# Reshaping an antibody Fv against a helix-turn-helix protein

## The starting interface

The starting design was an antibody Fv that lay across a helix-turn-helix domain-containing protein from Pseudomonadota. Every structure described here, and every gain, loss or tie, was estimated by computation and not measured.

Target sequence: MRPTTFECLLAHFAGTPMLPIEAVAKYLDIDKDTLISKIHRRKISFTYFRATDGQKGKKFVMVADLADHIDNCREKALEQMAKFPSFAATSEENNSKSE

Starting Fv: VH: DVQLQESGPSLVKPSQTLSLTCSVTGDSIANNFWSWIRKFPGNRLEYMGYVFYEDFTYYNPSLKSRISITRDTSKNQYYLDLNSVTTEDTATYYCANGSMAYWGQGTLVTVSA VL: DIVLTQSPATLSVTPGNSVSLSCRASQSVYMVLHWYQQKSHESPRLLIKYASIRLSGIPSRFRGRGRGTRFRLSINSVETEDFGMYFCQQFASLPQTFGGGTKLEIK

Residues are numbered sequentially along each chain, without an antibody numbering scheme, and binder residues are labelled VH or VL.

VL covered the target's N-terminus and the helix that follows it. VL Tyr30, Met31 and Val32 surrounded target Glu7, while VL Tyr50 lay against target Pro3, Cys8 and Ala11. VH Phe33 met target Phe13, and the aromatic residues of CDR-H2 spread from the target's Ala14–Thr16 loop to its Lys26. Each round tested several replacements together on the reference, the best design up to that point.

## The CDR-H2 and CDR-L1 flanks

Round 1 introduced VH Asn31→Gly, VH Tyr50→His and VL Tyr30→Glu. The asparagine had grazed target Lys26, the VH tyrosine had contacted target Ala14 and Thr16, and the VL tyrosine had rested on target Glu7. The modelled interaction became much stronger, and this variant became the reference.

VH His50 kept the hydrogen bond to target Thr16. The backbone of VH Gly31 bonded to target Glu22, and VH Asp27, Ala30 and Asn32 engaged target Lys26. Glycine's flexibility may have let CDR-H1 settle closer, outweighing the like charges of VL Glu30 and target Glu7.

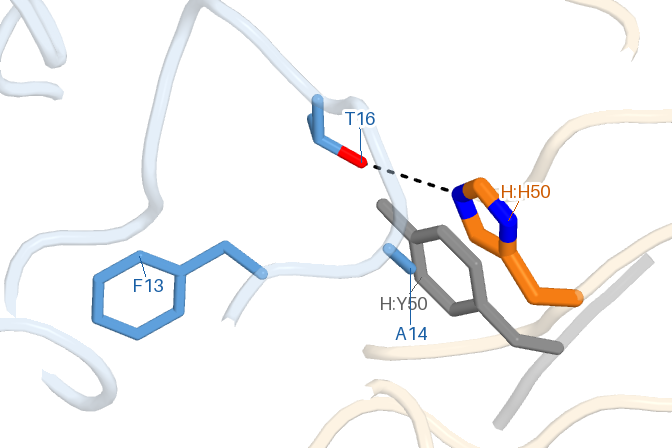
VH Tyr50→His near target Phe13, Ala14 and Thr16, with the old side chain gray, the new one orange and the target blue. Dashes in these pictures mark polar contacts in a single prediction; some don't hold up in repeat predictions, and the text doesn't count them.

Round 2 combined VH His50→Tyr, at target Ala14 and Thr16, with VH Ser99→Pro, at target His12, and VL Met31→Lys, at target Met1, Pro3 and Glu7. It came out far behind in the prediction. VL Lys31 bonded to the backbone of target Met1, but VH Pro99 only brushed the target, and CDR-H1 lost its hold on Lys26. That loss may have mattered, although no single replacement could be blamed.

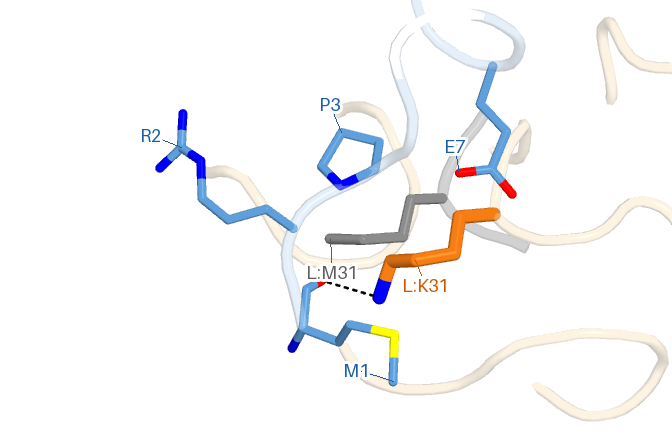
VL Met31→Lys beside target Met1, Arg2, Pro3 and Glu7.

## The center, around target Ala11 and His12

Round 3 made VH Phe33→Arg, VH Ser99→Gly and VL Phe91→Ile. VH Phe33 had covered target Phe13, Ala14, Thr16 and Leu19, the serine had met His12, and VL Phe91 had covered Ala11 and Ala14. The predicted effect was strongly negative, and no reliable complex emerged. Burying arginine's charge on a largely nonpolar patch was a plausible cause.

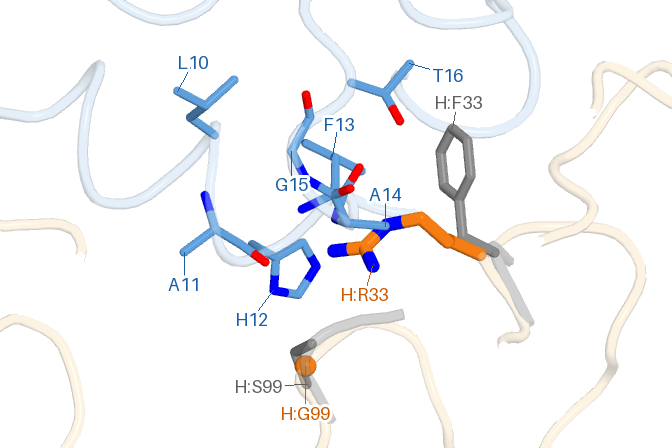
VH Phe33→Arg and Ser99→Gly, laid onto the earlier pose, with target Leu10 through Thr16.

Round 4 tried VH Gly98→Arg and VH Ser99→Thr, both near target His12, with VL Val32→Arg, where valine had touched target Glu7 and Ala11. These were computed to be highly unfavorable, and the Fv could not be placed with confidence. There was probably little room for long, charged side chains so near the helix.

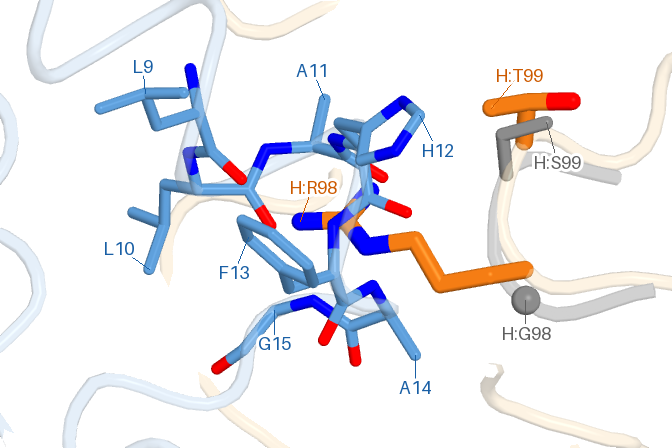
VH Gly98→Arg and Ser99→Thr, superimposed on the earlier pose, with target Leu9 through Gly15.

Round 5 brought VH Ser28→Arg, VH Tyr53→His and VH Ser99→Asp. The serines had lain by target Lys26 and His12, respectively, while the tyrosine had contacted target Pro20, Glu22 and Lys58. The modelled interaction weakened. VH Arg28 found no steady partner, VH His53 and Asp99 made only glancing contacts, and the salt bridge from VH Asp27 to target Lys26 disappeared. Contacts had apparently been surrendered with too little in return.

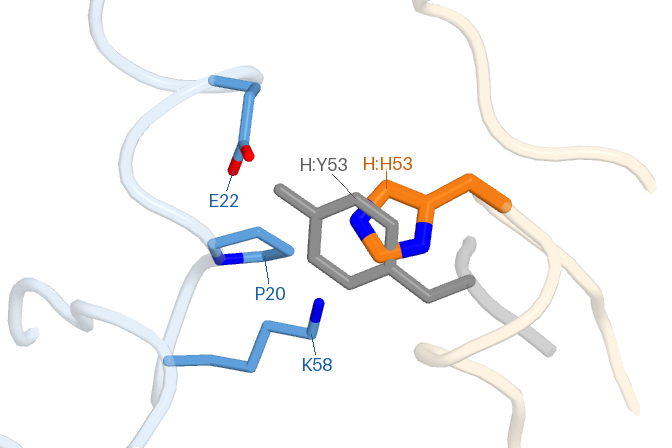
VH Tyr53→His near target Pro20, Glu22 and Lys58.

## Charged edges and CDR-L3

Round 6 repeated VH His50→Tyr and VL Met31→Lys at the sites described in round 2. It added VH Tyr53→Asp, removing the tyrosine's hydrogen bond to target Glu22, and VL Ala92→Ser, at a faint contact with target Leu10. The variant came out ahead in the prediction and became the reference.

VH Asp53 formed a salt bridge with target Lys58, despite the nearby acidic Glu22. VL Lys31 lay along target Arg2, Pro3 and Glu7, and VH Tyr50 both packed against and bonded to target Thr16. The salt bridge may have helped. The contrast with round 2 showed how much a replacement's fate could depend on its companions.

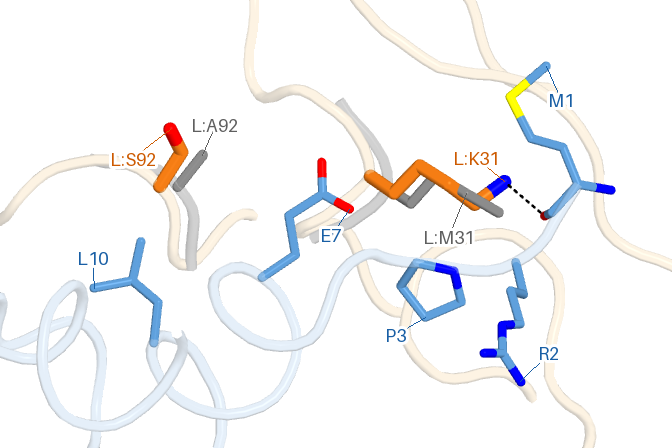
VL Met31→Lys and Ala92→Ser with target Met1, Arg2, Pro3, Glu7 and Leu10.

Round 7 tested VH Asn32→Lys, at target Lys26, VH Ser99→Pro, at target His12, and VL Phe91→Leu, at target Ala11, Ala14 and Gly15. The set was predicted to be harmless, and the reference stood. VH Lys32 scarcely reached Lys26, but the proline retained His12 and the leucine retained Ala11, which was perhaps enough.

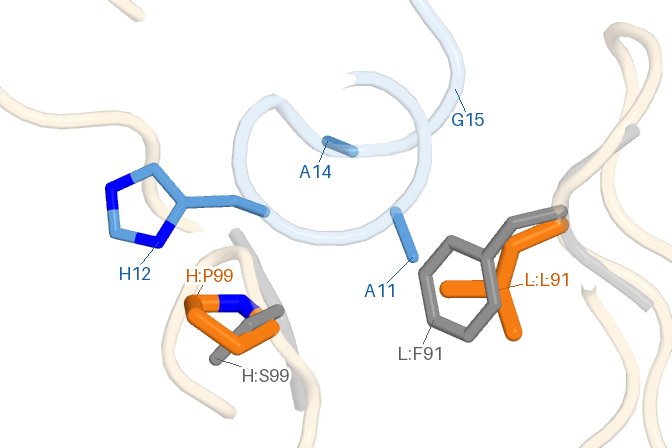
VL Phe91→Leu and VH Ser99→Pro with target Ala11, His12, Ala14 and Gly15.

Round 8 made VH Phe33→Lys, VL Tyr50→Arg and VL Ile53→Phe. The phenylalanine had covered target Phe13, Ala14 and Leu19, the tyrosine had spanned target Pro3, Glu7, Cys8 and Ala11, and the isoleucine had touched Pro3. The combination was predicted to be very harmful and gave no trustworthy pose. Placing charges on these mostly nonpolar surfaces was the likely problem.

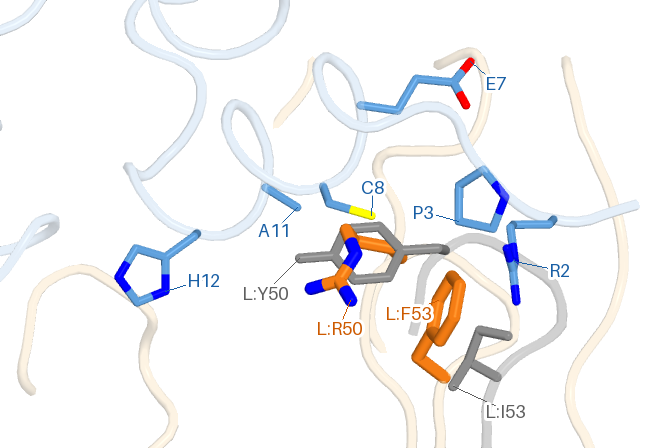
VL Tyr50→Arg and Ile53→Phe with target Arg2, Pro3, Glu7, Cys8, Ala11 and His12.

Round 9 again used VH Ser99→Pro and VL Phe91→Leu, at target His12 and the Ala11 patch, now with VL Leu55→Glu, which had no steady target contact. The predicted effect was neutral, so nothing was carried forward. VL Glu55 stayed clear of the target, and the other two behaved as in round 7.

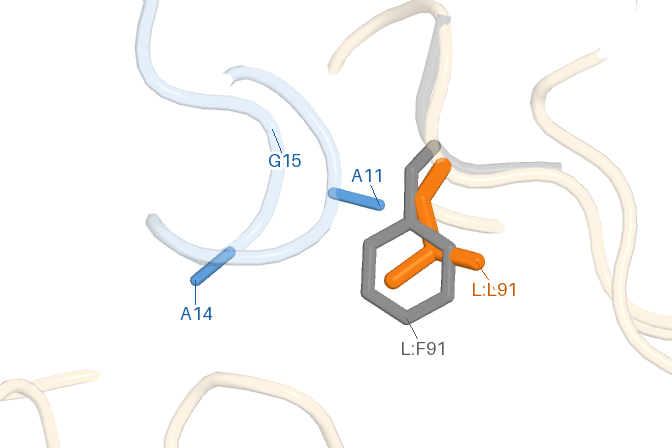
VL Phe91→Leu near target Ala11, Ala14 and Gly15.

Round 10 joined VL Phe91→Leu, at the same patch, to VL Glu30→Leu and VH Met100→Ala. The glutamate had pressed against target Glu7, while the methionine had no steady target partner. The change was computed to be favorable, giving a new reference.

VL Leu30 packed against target Phe6 and Glu7, VL Leu91 kept Ala11, and VH Ala100 remained out of contact. Exchanging charge repulsion for nonpolar packing was the simplest explanation, although an indirect effect of the alanine could not be excluded.

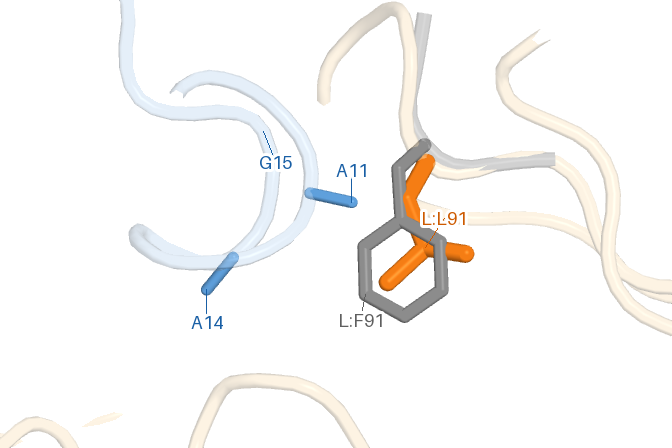
VL Phe91→Leu with target Ala11, Ala14 and Gly15.

## The surface around target Phe13 and Pro20

Round 11 introduced VH Phe33→Leu, at target Phe13, VH Asp53→Trp, at the salt bridge to target Lys58, and VL Lys31→Tyr, at target Arg2 and Glu7. The modelled interaction became much weaker. VH Leu33 still touched Phe13, VH Trp53 lay on Glu22 and Ala23, and VL Tyr31 met Met1 and Glu7. The salt bridge was gone, however, as was packing on target His12 and Lys26, suggesting that the new shapes had shifted the fit.

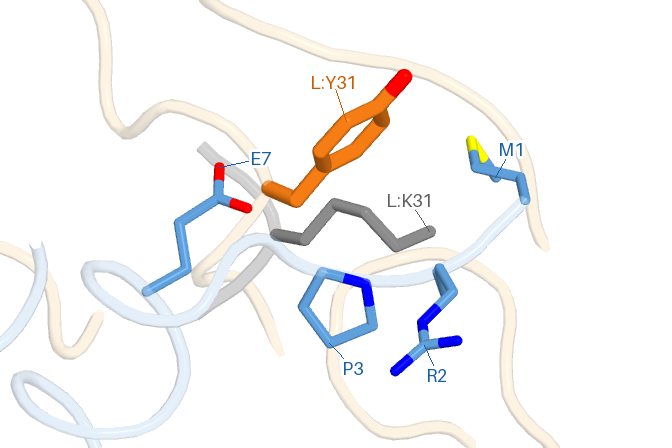
VL Lys31→Tyr beside target Met1, Arg2, Pro3 and Glu7.

Round 12 tried VH Phe52→Arg, VH Ser99→Arg and VL Leu30→Ile. The phenylalanine had covered target Pro20, Glu22 and Ala23, the serine His12, and the leucine Phe6 and Glu7. The variant fell far behind in the prediction, with no dependable pose. Lost aromatic packing and crowding near His12 were both possible causes.

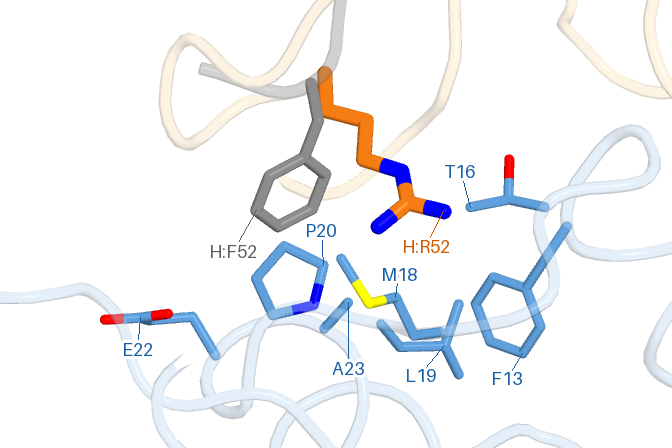
VH Phe52→Arg with target Phe13, Thr16, Met18, Leu19, Pro20, Glu22 and Ala23.

Round 13 combined VH Ala30→Leu, barely reaching target Lys26, with VH Phe33→Arg, at target Phe13, and VL Leu91→Arg, at target Ala11. The predicted effect was severely negative, and the pose was again uncertain. As in round 3, the center seemed unable to accommodate buried charge.

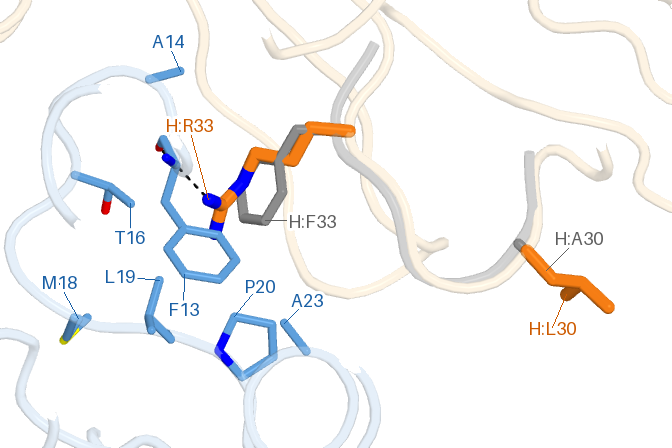
VH Phe33→Arg and Ala30→Leu near target Phe13, Ala14, Thr16, Leu19, Pro20 and Ala23.

## The VL loops and the rim near target Lys58

Round 14 made VH Asp55→Ser, at target Lys58, VH Ser99→Gly, at target His12, VL Tyr50→Ser, spanning target Pro3 to Ala11, and VL Leu94→Tyr, at target Gly15. The modelled interaction was about as strong as before, and the reference was kept. VL Ser50 retained only Pro3, and VH Ser55 loosened from Lys58. However, VH Gly99 made a backbone hydrogen bond with His12, VL Tyr94 reached Thr16, and VH Asp27 paired with Lys26. Gains and losses may have cancelled.

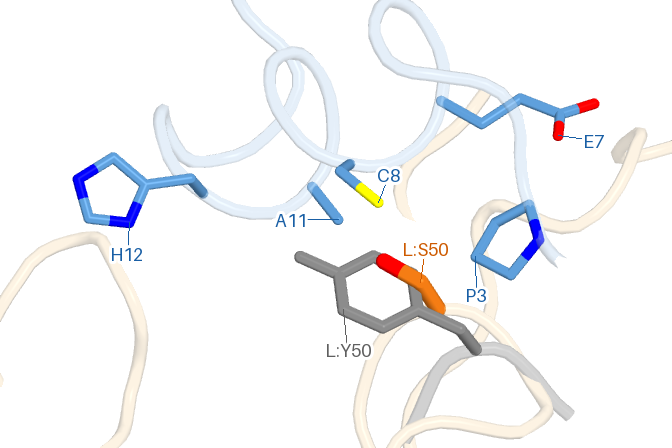
VL Tyr50→Ser with target Pro3, Glu7, Cys8, Ala11 and His12.

Round 15 tested VL Lys31→Met, at target Arg2 and Glu7, VL Leu55→Glu, away from the target, and VL Ser92→Lys, grazing target Leu10 and Gly15. These were predicted to be harmless but were not adopted. VL Met31 preserved the backbone hydrogen bond to Glu7, and the other two remained marginal, so the charge at VL 31 appeared dispensable.

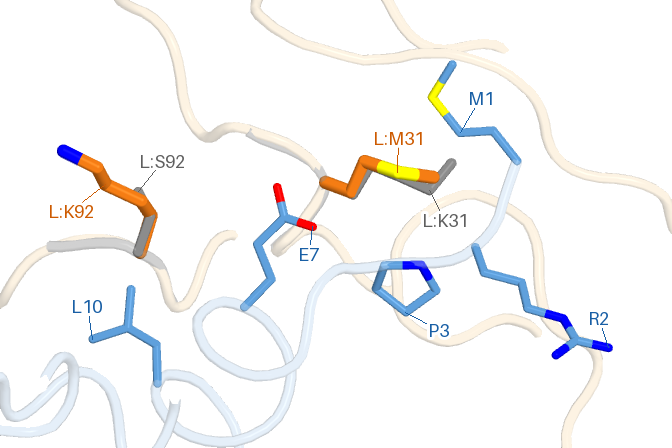
VL Lys31→Met and Ser92→Lys with target Met1, Arg2, Pro3, Glu7 and Leu10.

Round 16 introduced VH Ala30→Thr, near target Lys26, and VH Asp53→Gln, at target Lys58. It also made VL Leu30→Trp, at target Phe6 and Glu7, and VL Lys31→Met, at target Arg2 and Glu7. The variant came out level in the prediction, leaving the reference in place. VH Thr30 bonded through its backbone to Lys26, VL Trp30 extended to Leu10, and VL Met31 kept its bond to Glu7. VH Gln53 hydrogen-bonded to Lys58 while VH Asp55 took over the salt bridge, which may explain the tolerance.

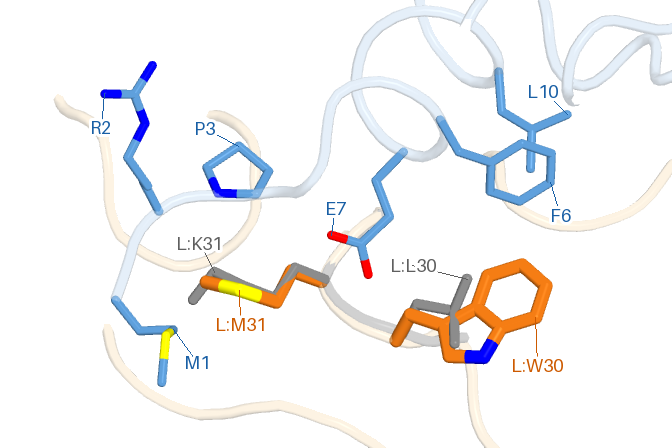
VL Lys31→Met and Leu30→Trp with target Met1, Arg2, Pro3, Phe6, Glu7 and Leu10.

## What the target favors

The best design came from round 10. It had a confidently modelled interface and was predicted to be far ahead of the start. It carried VH Gly31, Asp53 and Ala100 and VL Leu30, Lys31, Leu91 and Ser92, with VH 50 restored to tyrosine.

Final Fv: VH: DVQLQESGPSLVKPSQTLSLTCSVTGDSIAGNFWSWIRKFPGNRLEYMGYVFDEDFTYYNPSLKSRISITRDTSKNQYYLDLNSVTTEDTATYYCANGSAAYWGQGTLVTVSA VL: DIVLTQSPATLSVTPGNSVSLSCRASQSVLKVLHWYQQKSHESPRLLIKYASIRLSGIPSRFRGRGRGTRFRLSINSVETEDFGMYFCQQLSSLPQTFGGGTKLEIK

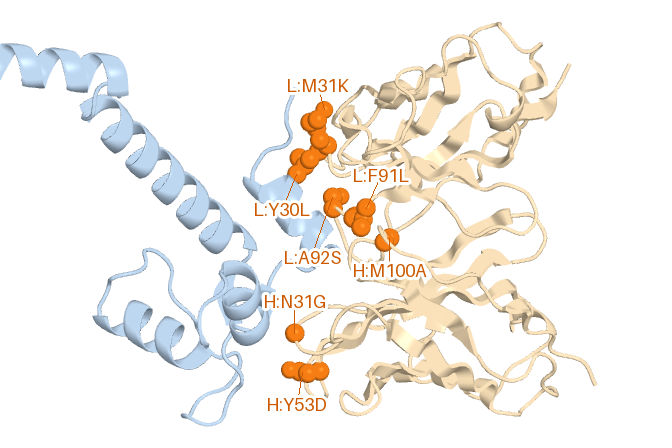
The final complex, with the target pale blue, the Fv pale orange and the side chains that differ from the start as orange spheres.

Because replacements were always tested in groups, the preferences at single positions remain inferences. The predictions favored an uncharged center, with VH Phe33 on target Phe13, VH Phe52 over target Pro20 and Ala23, and VL Val32 and a leucine or phenylalanine at VL 91 on target Ala11. Tyrosine or histidine at VH 50 supplied the hydrogen bond to target Thr16. Compact residues suited VH 98 and 99 beside target His12, and VL Tyr50 gave broad contact but was not indispensable.

At the edges, the predictions favored a flexible CDR-H1 near target Lys26 and an acidic partner for target Lys58 at VH 53 or 55. They also favored a hydrophobic VL 30 against target Phe6, and lysine or methionine at VL 31 with its backbone bonded to target Glu7. The features to avoid were an acid facing Glu7, the loss of VH Phe33 and, above all, arginine or lysine in the nonpolar center.